Editing a nanobody against the quinol monooxygenase YgiN

The target is the quinol monooxygenase YgiN from Prevotella, or possibly one domain of it. Its site is a mostly helical surface, bordered by loops and a strand, where charged side chains surround small nonpolar ones.

Target sequence: MVRVNSMFNVKDEADAQQVKQMARQLIEQSRLEEGNLSYDLFQGSTPTCLLFCETWLDNDAFKAHVASQHYTTIMPKIQKLIVGNKDLKIFEYE

Starting nanobody: EVQLLESGGGEVQPGGSLRLSCAASGFTVGYSLLSWYRQAPGKQREWVSVILDSGTTEYAESVKGRFTISRDNAKNTLYLQMSSLRAEDTAVYYCAKIQFYGSGSDDDATFYWGQGTLVTVKP

The predicted pose of the binder on its target:
């Protein structure tokens, strides 16, 4: 299995709410992908810090996700709101 | 530098066939994650198909059974074989290389896009 954690910051809480709104369809469509086991967006203790937490059956499933319609349409809009760099952690297990 | 050049677009009658090519330079096709997208006038860019570095392929529901993605590592070229073409397949078709980054990177992936090739299916 593959765990993907992607942590990032936005400018303010208004932008955090905007990311949550844009992410709704991304999350819903990602959960329908055959190799998806979980897909969530969390808000950190600092309310401008956000975390995508994803679990995929294997690396192929995650790679197919990044090529998908919902990722390529929605993630660039979210990325425009990101300040600084994302912190991406990928874990293979079991 | 990564470069992608699409060719093979043109006009075709409904039910016809075309093969698109994407000549790659600056990277090896056989070790890359490669995809086709298309954009019709006034619409968002739409995912069509992907071939993974493992060789696994996936297709958008609208093209399953009609389109085939493939690659030729000796020619360093990606292909999209299109058959049973319909008016709704009219679009500019783009190939893309998706570069993944590992843990500790500050991005999931970088997309490298070609310039596109126009496919027109006559009404």
């Amino acid at each position: 299995m593959v765990r993907v954690n992607s942590m990032f910051n936005v400018k303010d809480e208004a932008d955090a709410q905007q990311v949550k709104q844009m992410a709704r369809q991304l999350i819903e469509q990602s959960r329908l992908e055959e190799g998806n086991l979980s897909y969530d967006l969390f808000q950190g203790s600092t309310p401008t810090c956000l975390l995508f937490c994803e679990t995929w059956l294997d690396n192929d499933a995650f790679k197919a996700h990044v090529a998908s319609q919902h990722y390529t349409t929605i993630m660039p809009k979210i990325q425009k709101l990101i300040v600084g760099n994302k912190d991406l952690k990928i874990f293979e297990y079991e | 530098e990564v470069q992608l050049l699409e060719s093979g677009g043109g006009e075709v009658q409904p039910g016809g066939s075309l093969r698109l090519s994407c000549a790659a330079s600056g990277f090896t096709v056989g070790y890359s994650l490669l995809s086709w997208y298309r954009q019709a006038p006034g619409k968002q860019r739409e995912w069509v198909s992907v071939i993974l570095d493992s060789g696994t392929t996936e297709y958008a529901e609208s093209v399953k059974g009609r389109f085939t993605i493939s690659r030729d590592n000796a020619k360093n070229t990606l292909y999209l074989q299109m058959s049973s073409l319909r008016a709704e397949d009219t679009a500019v078709y783009y190939c893309a290389k998706i570069q993944f980054y590992g843990s500790g990177s500050d991005d999931d992936a970088t997309f490298y896009w070609g310039q596109g090739t126009l496919v027109t299916v006559k009404p």

Every structure and outcome here is computed, and none is measured. Residues are numbered sequentially along each chain, without an antibody numbering scheme.

At the start, the nanobody's CDR2 lies against target D60, K63 and A67, while its framework meets target A67, Q69 and T72. CDR3 stretches from target V66 to the strand carrying L88 and I90. Each mutant is built on and compared with the template, the best design so far. All edits are in the binder.

The first mutant carries E58R, and its predicted affinity is much higher. The old CDR2 glutamate only grazes target A64. Arginine packs against target A64 and E34 and hydrogen-bonds to the E34 backbone, while binder Q44 gains contact with target T73. A long, positive side chain probably suits this acidic loop better than a negative one. This mutant becomes the template.

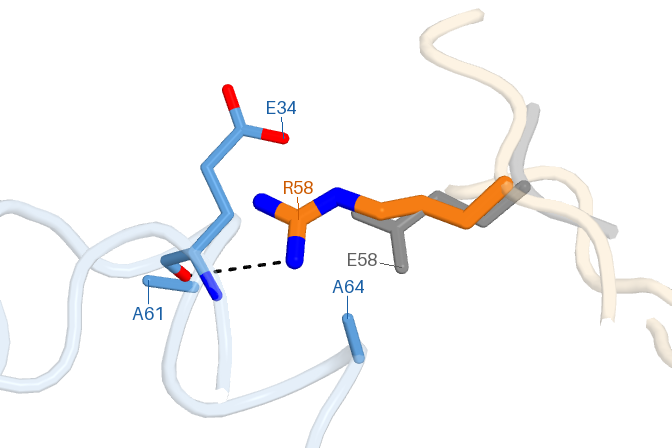
E58R beside target E34, A61 and A64, with the old side chain gray, the new one orange and target residues blue. Only one of the repeated predictions is pictured each time, with dashes for its possible hydrogen bonds; some don't hold up in repeat predictions, and the text doesn't count them.

With V50D/F100P, the nanobody is far less likely to bind, by the model. In the template, V50 of CDR2 rests on target A67, and F100 of CDR3 on target K63 and V66. The mutant cannot be placed reliably. Burying a charge and removing an aromatic ring could each be costly, but their effects cannot be separated here.

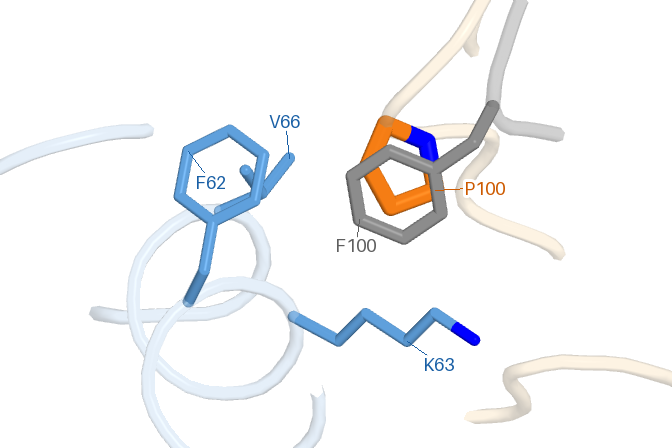
F100P laid onto the template's pose, with target F62, K63 and V66.

D106R leaves predicted binding about the same. Both side chains at this CDR3 position lie against target N85, suggesting that charge matters little here. The template keeps aspartate.

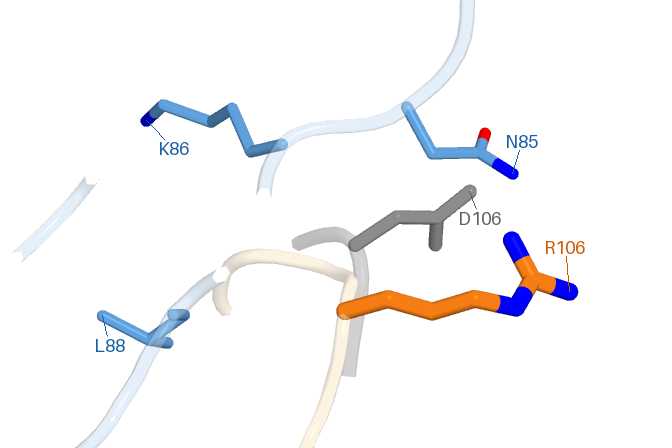
D106R with target N85, K86 and L88.

The CDR3 pair I98W/S105E is predicted to be very harmful. Binder I98 sits on target A67 in the template, and S105 only brushes target K86 and L88. No dependable complex emerges for the mutant. Tryptophan may be too bulky against the helix, although the glutamate could also be responsible.

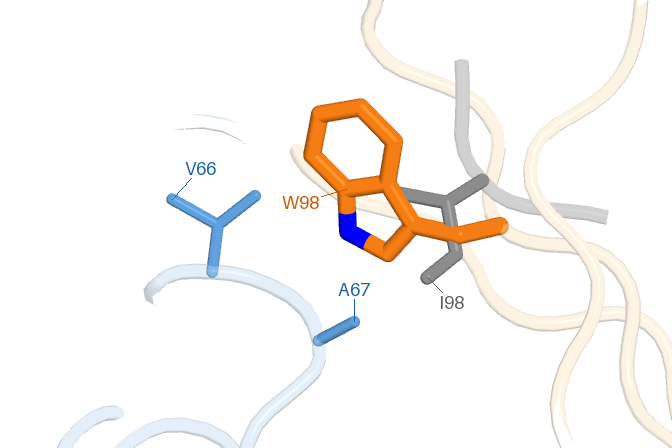
I98W with target V66 and A67.

L52D makes predicted binding much weaker. The CDR2 leucine lies across target D60 and K63, whereas the mutant's placement is uncertain. A nonpolar side chain probably suits the carbon portions of these residues, and aspartate would also bring a like charge near target D60.

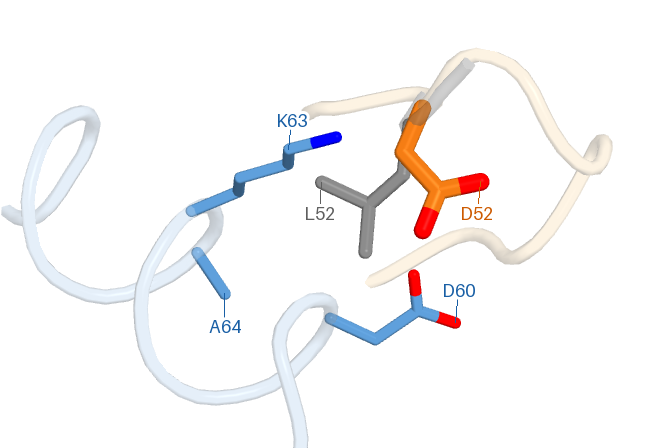
L52D laid onto the template's pose, with target D60, K63 and A64.

After R58V, the modelled interface deteriorates sharply. Valine loses arginine's packing and hydrogen bond with target E34 and scarcely reaches target A64. It appears too short to span the gap.

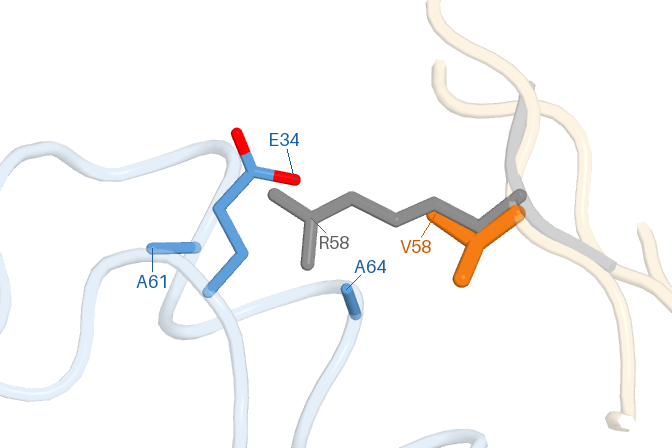
R58V with target E34, A61 and A64.

T56V, in CDR2, is predicted to be harmless. Threonine hydrogen-bonds to target D60, while valine, similar in shape but lacking the hydroxyl, makes only glancing contact. That bond seems to contribute little. The edit is not carried forward.

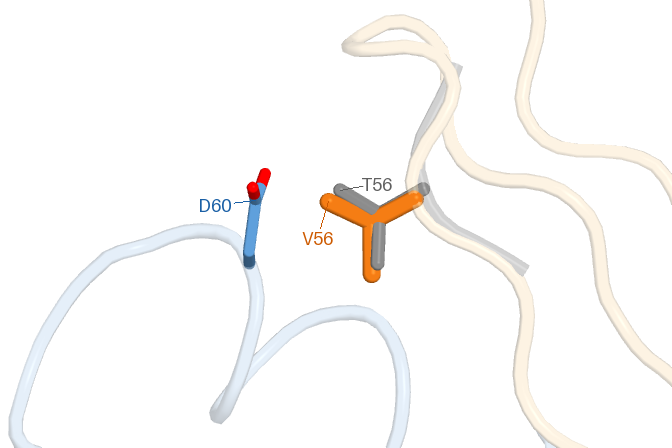
T56V with target D60.

For R58N, predicted affinity is far lower. The model finds no convincing arrangement, so there are no new contacts to read. Asparagine can donate hydrogen bonds, but presumably lacks the reach and charge that suit arginine to target E34.

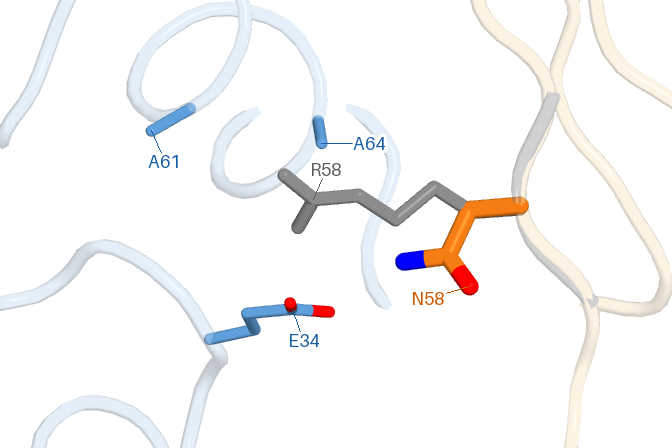
R58N with target E34, A61 and A64.

F111L leaves the nanobody much less likely to bind, by the model. The CDR3 phenylalanine covers target V66 and T72, but leucine retains only T72. Elsewhere, binder Y37 and Q44 lose their packing on target T72 and T73, respectively, and binder S103 loses its hydrogen bond to the backbone of target I90. The ring may therefore help seat the wider interface.

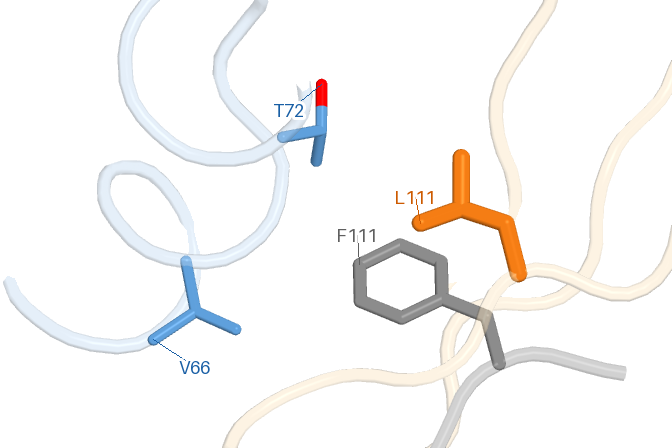
F111L with target V66 and T72.

With T56R/D108P, predicted binding is stronger. In CDR2, arginine replaces threonine's hydrogen bond to target D60 with salt bridges to target D58 and D60. In CDR3, proline gives up aspartate's hydrogen bond and packing with target Y71 and its salt bridge to target K86, settling instead against target F62 and L88. Charge pairing and nonpolar packing are both plausible gains, but neither edit is tested alone. Both enter the template.

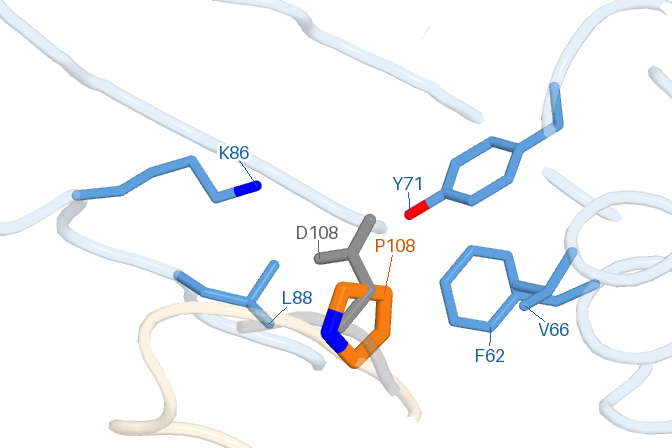
D108P with target F62, V66, Y71, K86 and L88.

L33V, in CDR1, is predicted to be helpful. Leucine packs against target K63, which the smaller valine hardly reaches, and binder R56 gains packing on target D60. Trimming the side chain might let its neighbors settle, though the contacts do not clearly explain the gain. The template takes this edit.

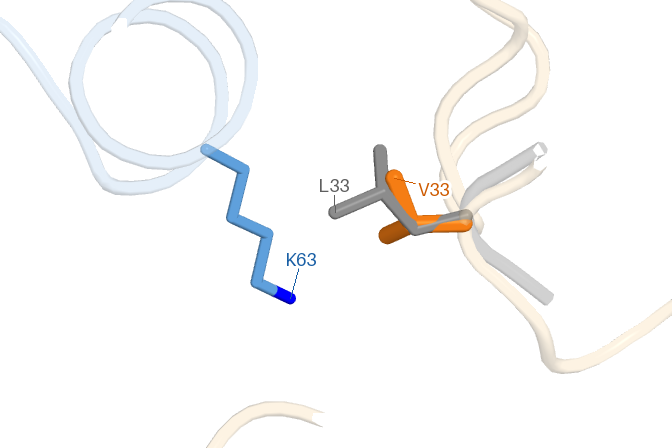
L33V with target K63.

S35R makes predicted affinity much lower. The CDR1 serine sits just within reach of target A67, and the mutant yields no trustworthy pose. There is probably too little room for arginine so close to the helix.

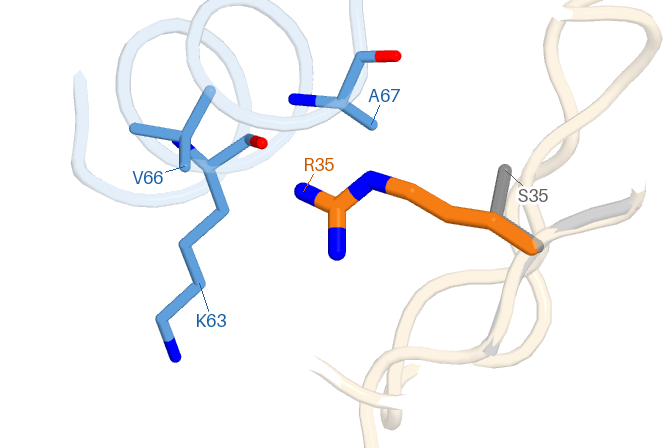
S35R laid onto the template's pose, with target K63, V66 and A67.

The D106N mutant is about as likely to bind as the template, by the model. Asparagine preserves the hydrogen bonds that aspartate now makes with target K86. Its packing on target N85 lapses, as does that of binder R56 on target D60, at no evident cost. The template is unchanged.

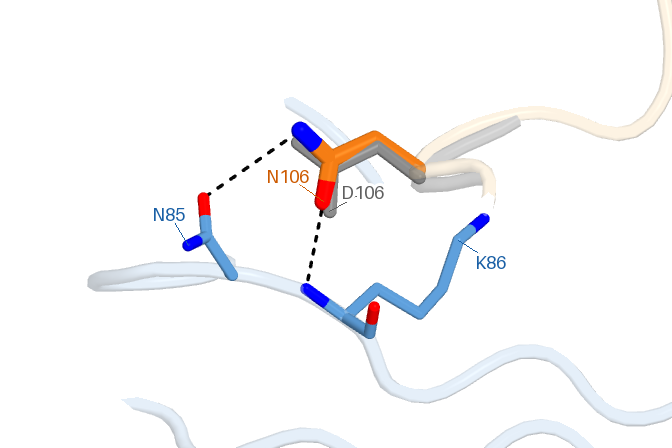
D106N with target N85 and K86.

With L52R, predicted binding is far weaker. Arginine keeps leucine's packing on target D60, K63 and A64 and adds a salt bridge to D60 and a hydrogen bond to its backbone. Binder V33 also gains packing on target K63. However, binder Q44, R56 and R58 lose packing on target T73, D60 and A64, respectively. Attractive local contacts may come at the price of disturbing others.

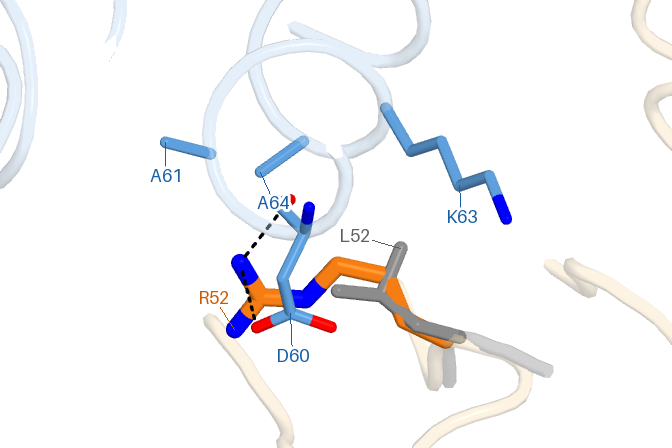
L52R with target D60, A61, K63 and A64.

D106S has little effect on predicted affinity. Serine still touches target N85 and hydrogen-bonds to the backbone of target K86, although the bond from its own backbone is lost. The position again looks tolerant, and aspartate stays.

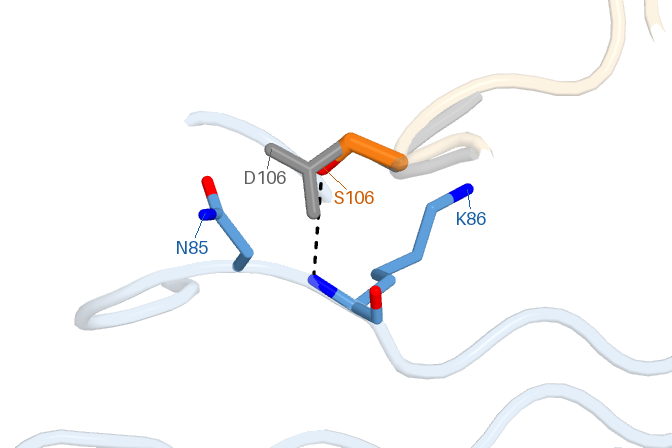
D106S with target N85 and K86.

Under L52H/D107I, the modelled interface deteriorates greatly. Histidine meets the same target residues as leucine, but isoleucine in CDR3 forfeits aspartate's hydrogen bond to target Q79 and salt bridge to target K86, merely skimming target L88. Binder P108 gains contact with target V66, while binder R58 loses its hold on target E34. Either edit could be at fault, and neither is kept.

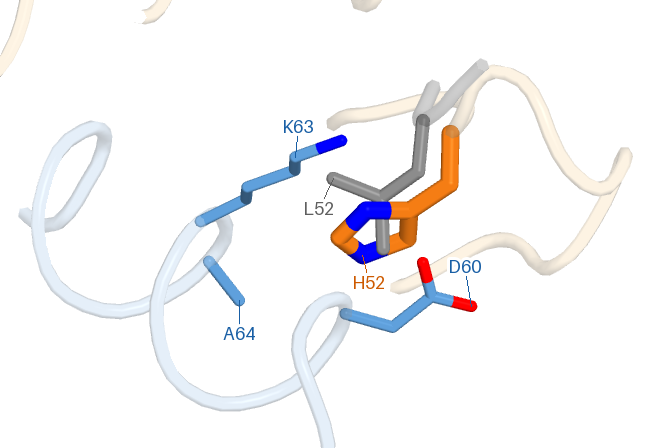
L52H with target D60, K63 and A64.

The best design overall carries L33V/T56R/E58R/D108P. Its interface is confidently modelled, and its predicted binding is much stronger than that of the start.

Final nanobody: EVQLLESGGGEVQPGGSLRLSCAASGFTVGYSVLSWYRQAPGKQREWVSVILDSGRTRYAESVKGRFTISRDNAKNTLYLQMSSLRAEDTAVYYCAKIQFYGSGSDDPATFYWGQGTLVTVKP

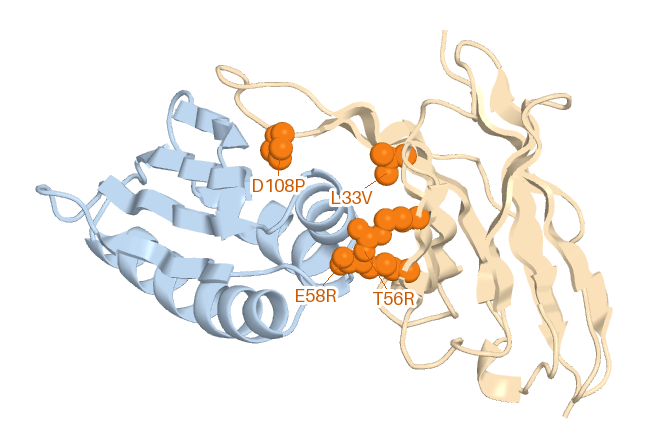
The final complex, with the target pale blue, the binder pale orange and side chains that differ from the start as orange spheres.

Against this target, the predictions favor a nonpolar center with positive charge along the site's acidic edge. Binder position 58 does best with arginine reaching target E34, and glutamate, valine and asparagine fall far behind. Leucine is preferred at binder position 52, and phenylalanine at 111, over target V66 and T72. Binder R56, facing target D58 and D60, and P108, on target F62 and L88, are favored as a pair, and valine outperforms leucine at binder position 33.

Binder V50, I98 and F100 supply further nonpolar packing, and D107 pairs with target K86. They seem worth keeping, though the evidence comes only from paired edits. Binder position 106 accepts varied polar side chains. The predictions argue against either charge at binder position 52, a bulky arginine at 35, and shorter side chains at 58 or 111.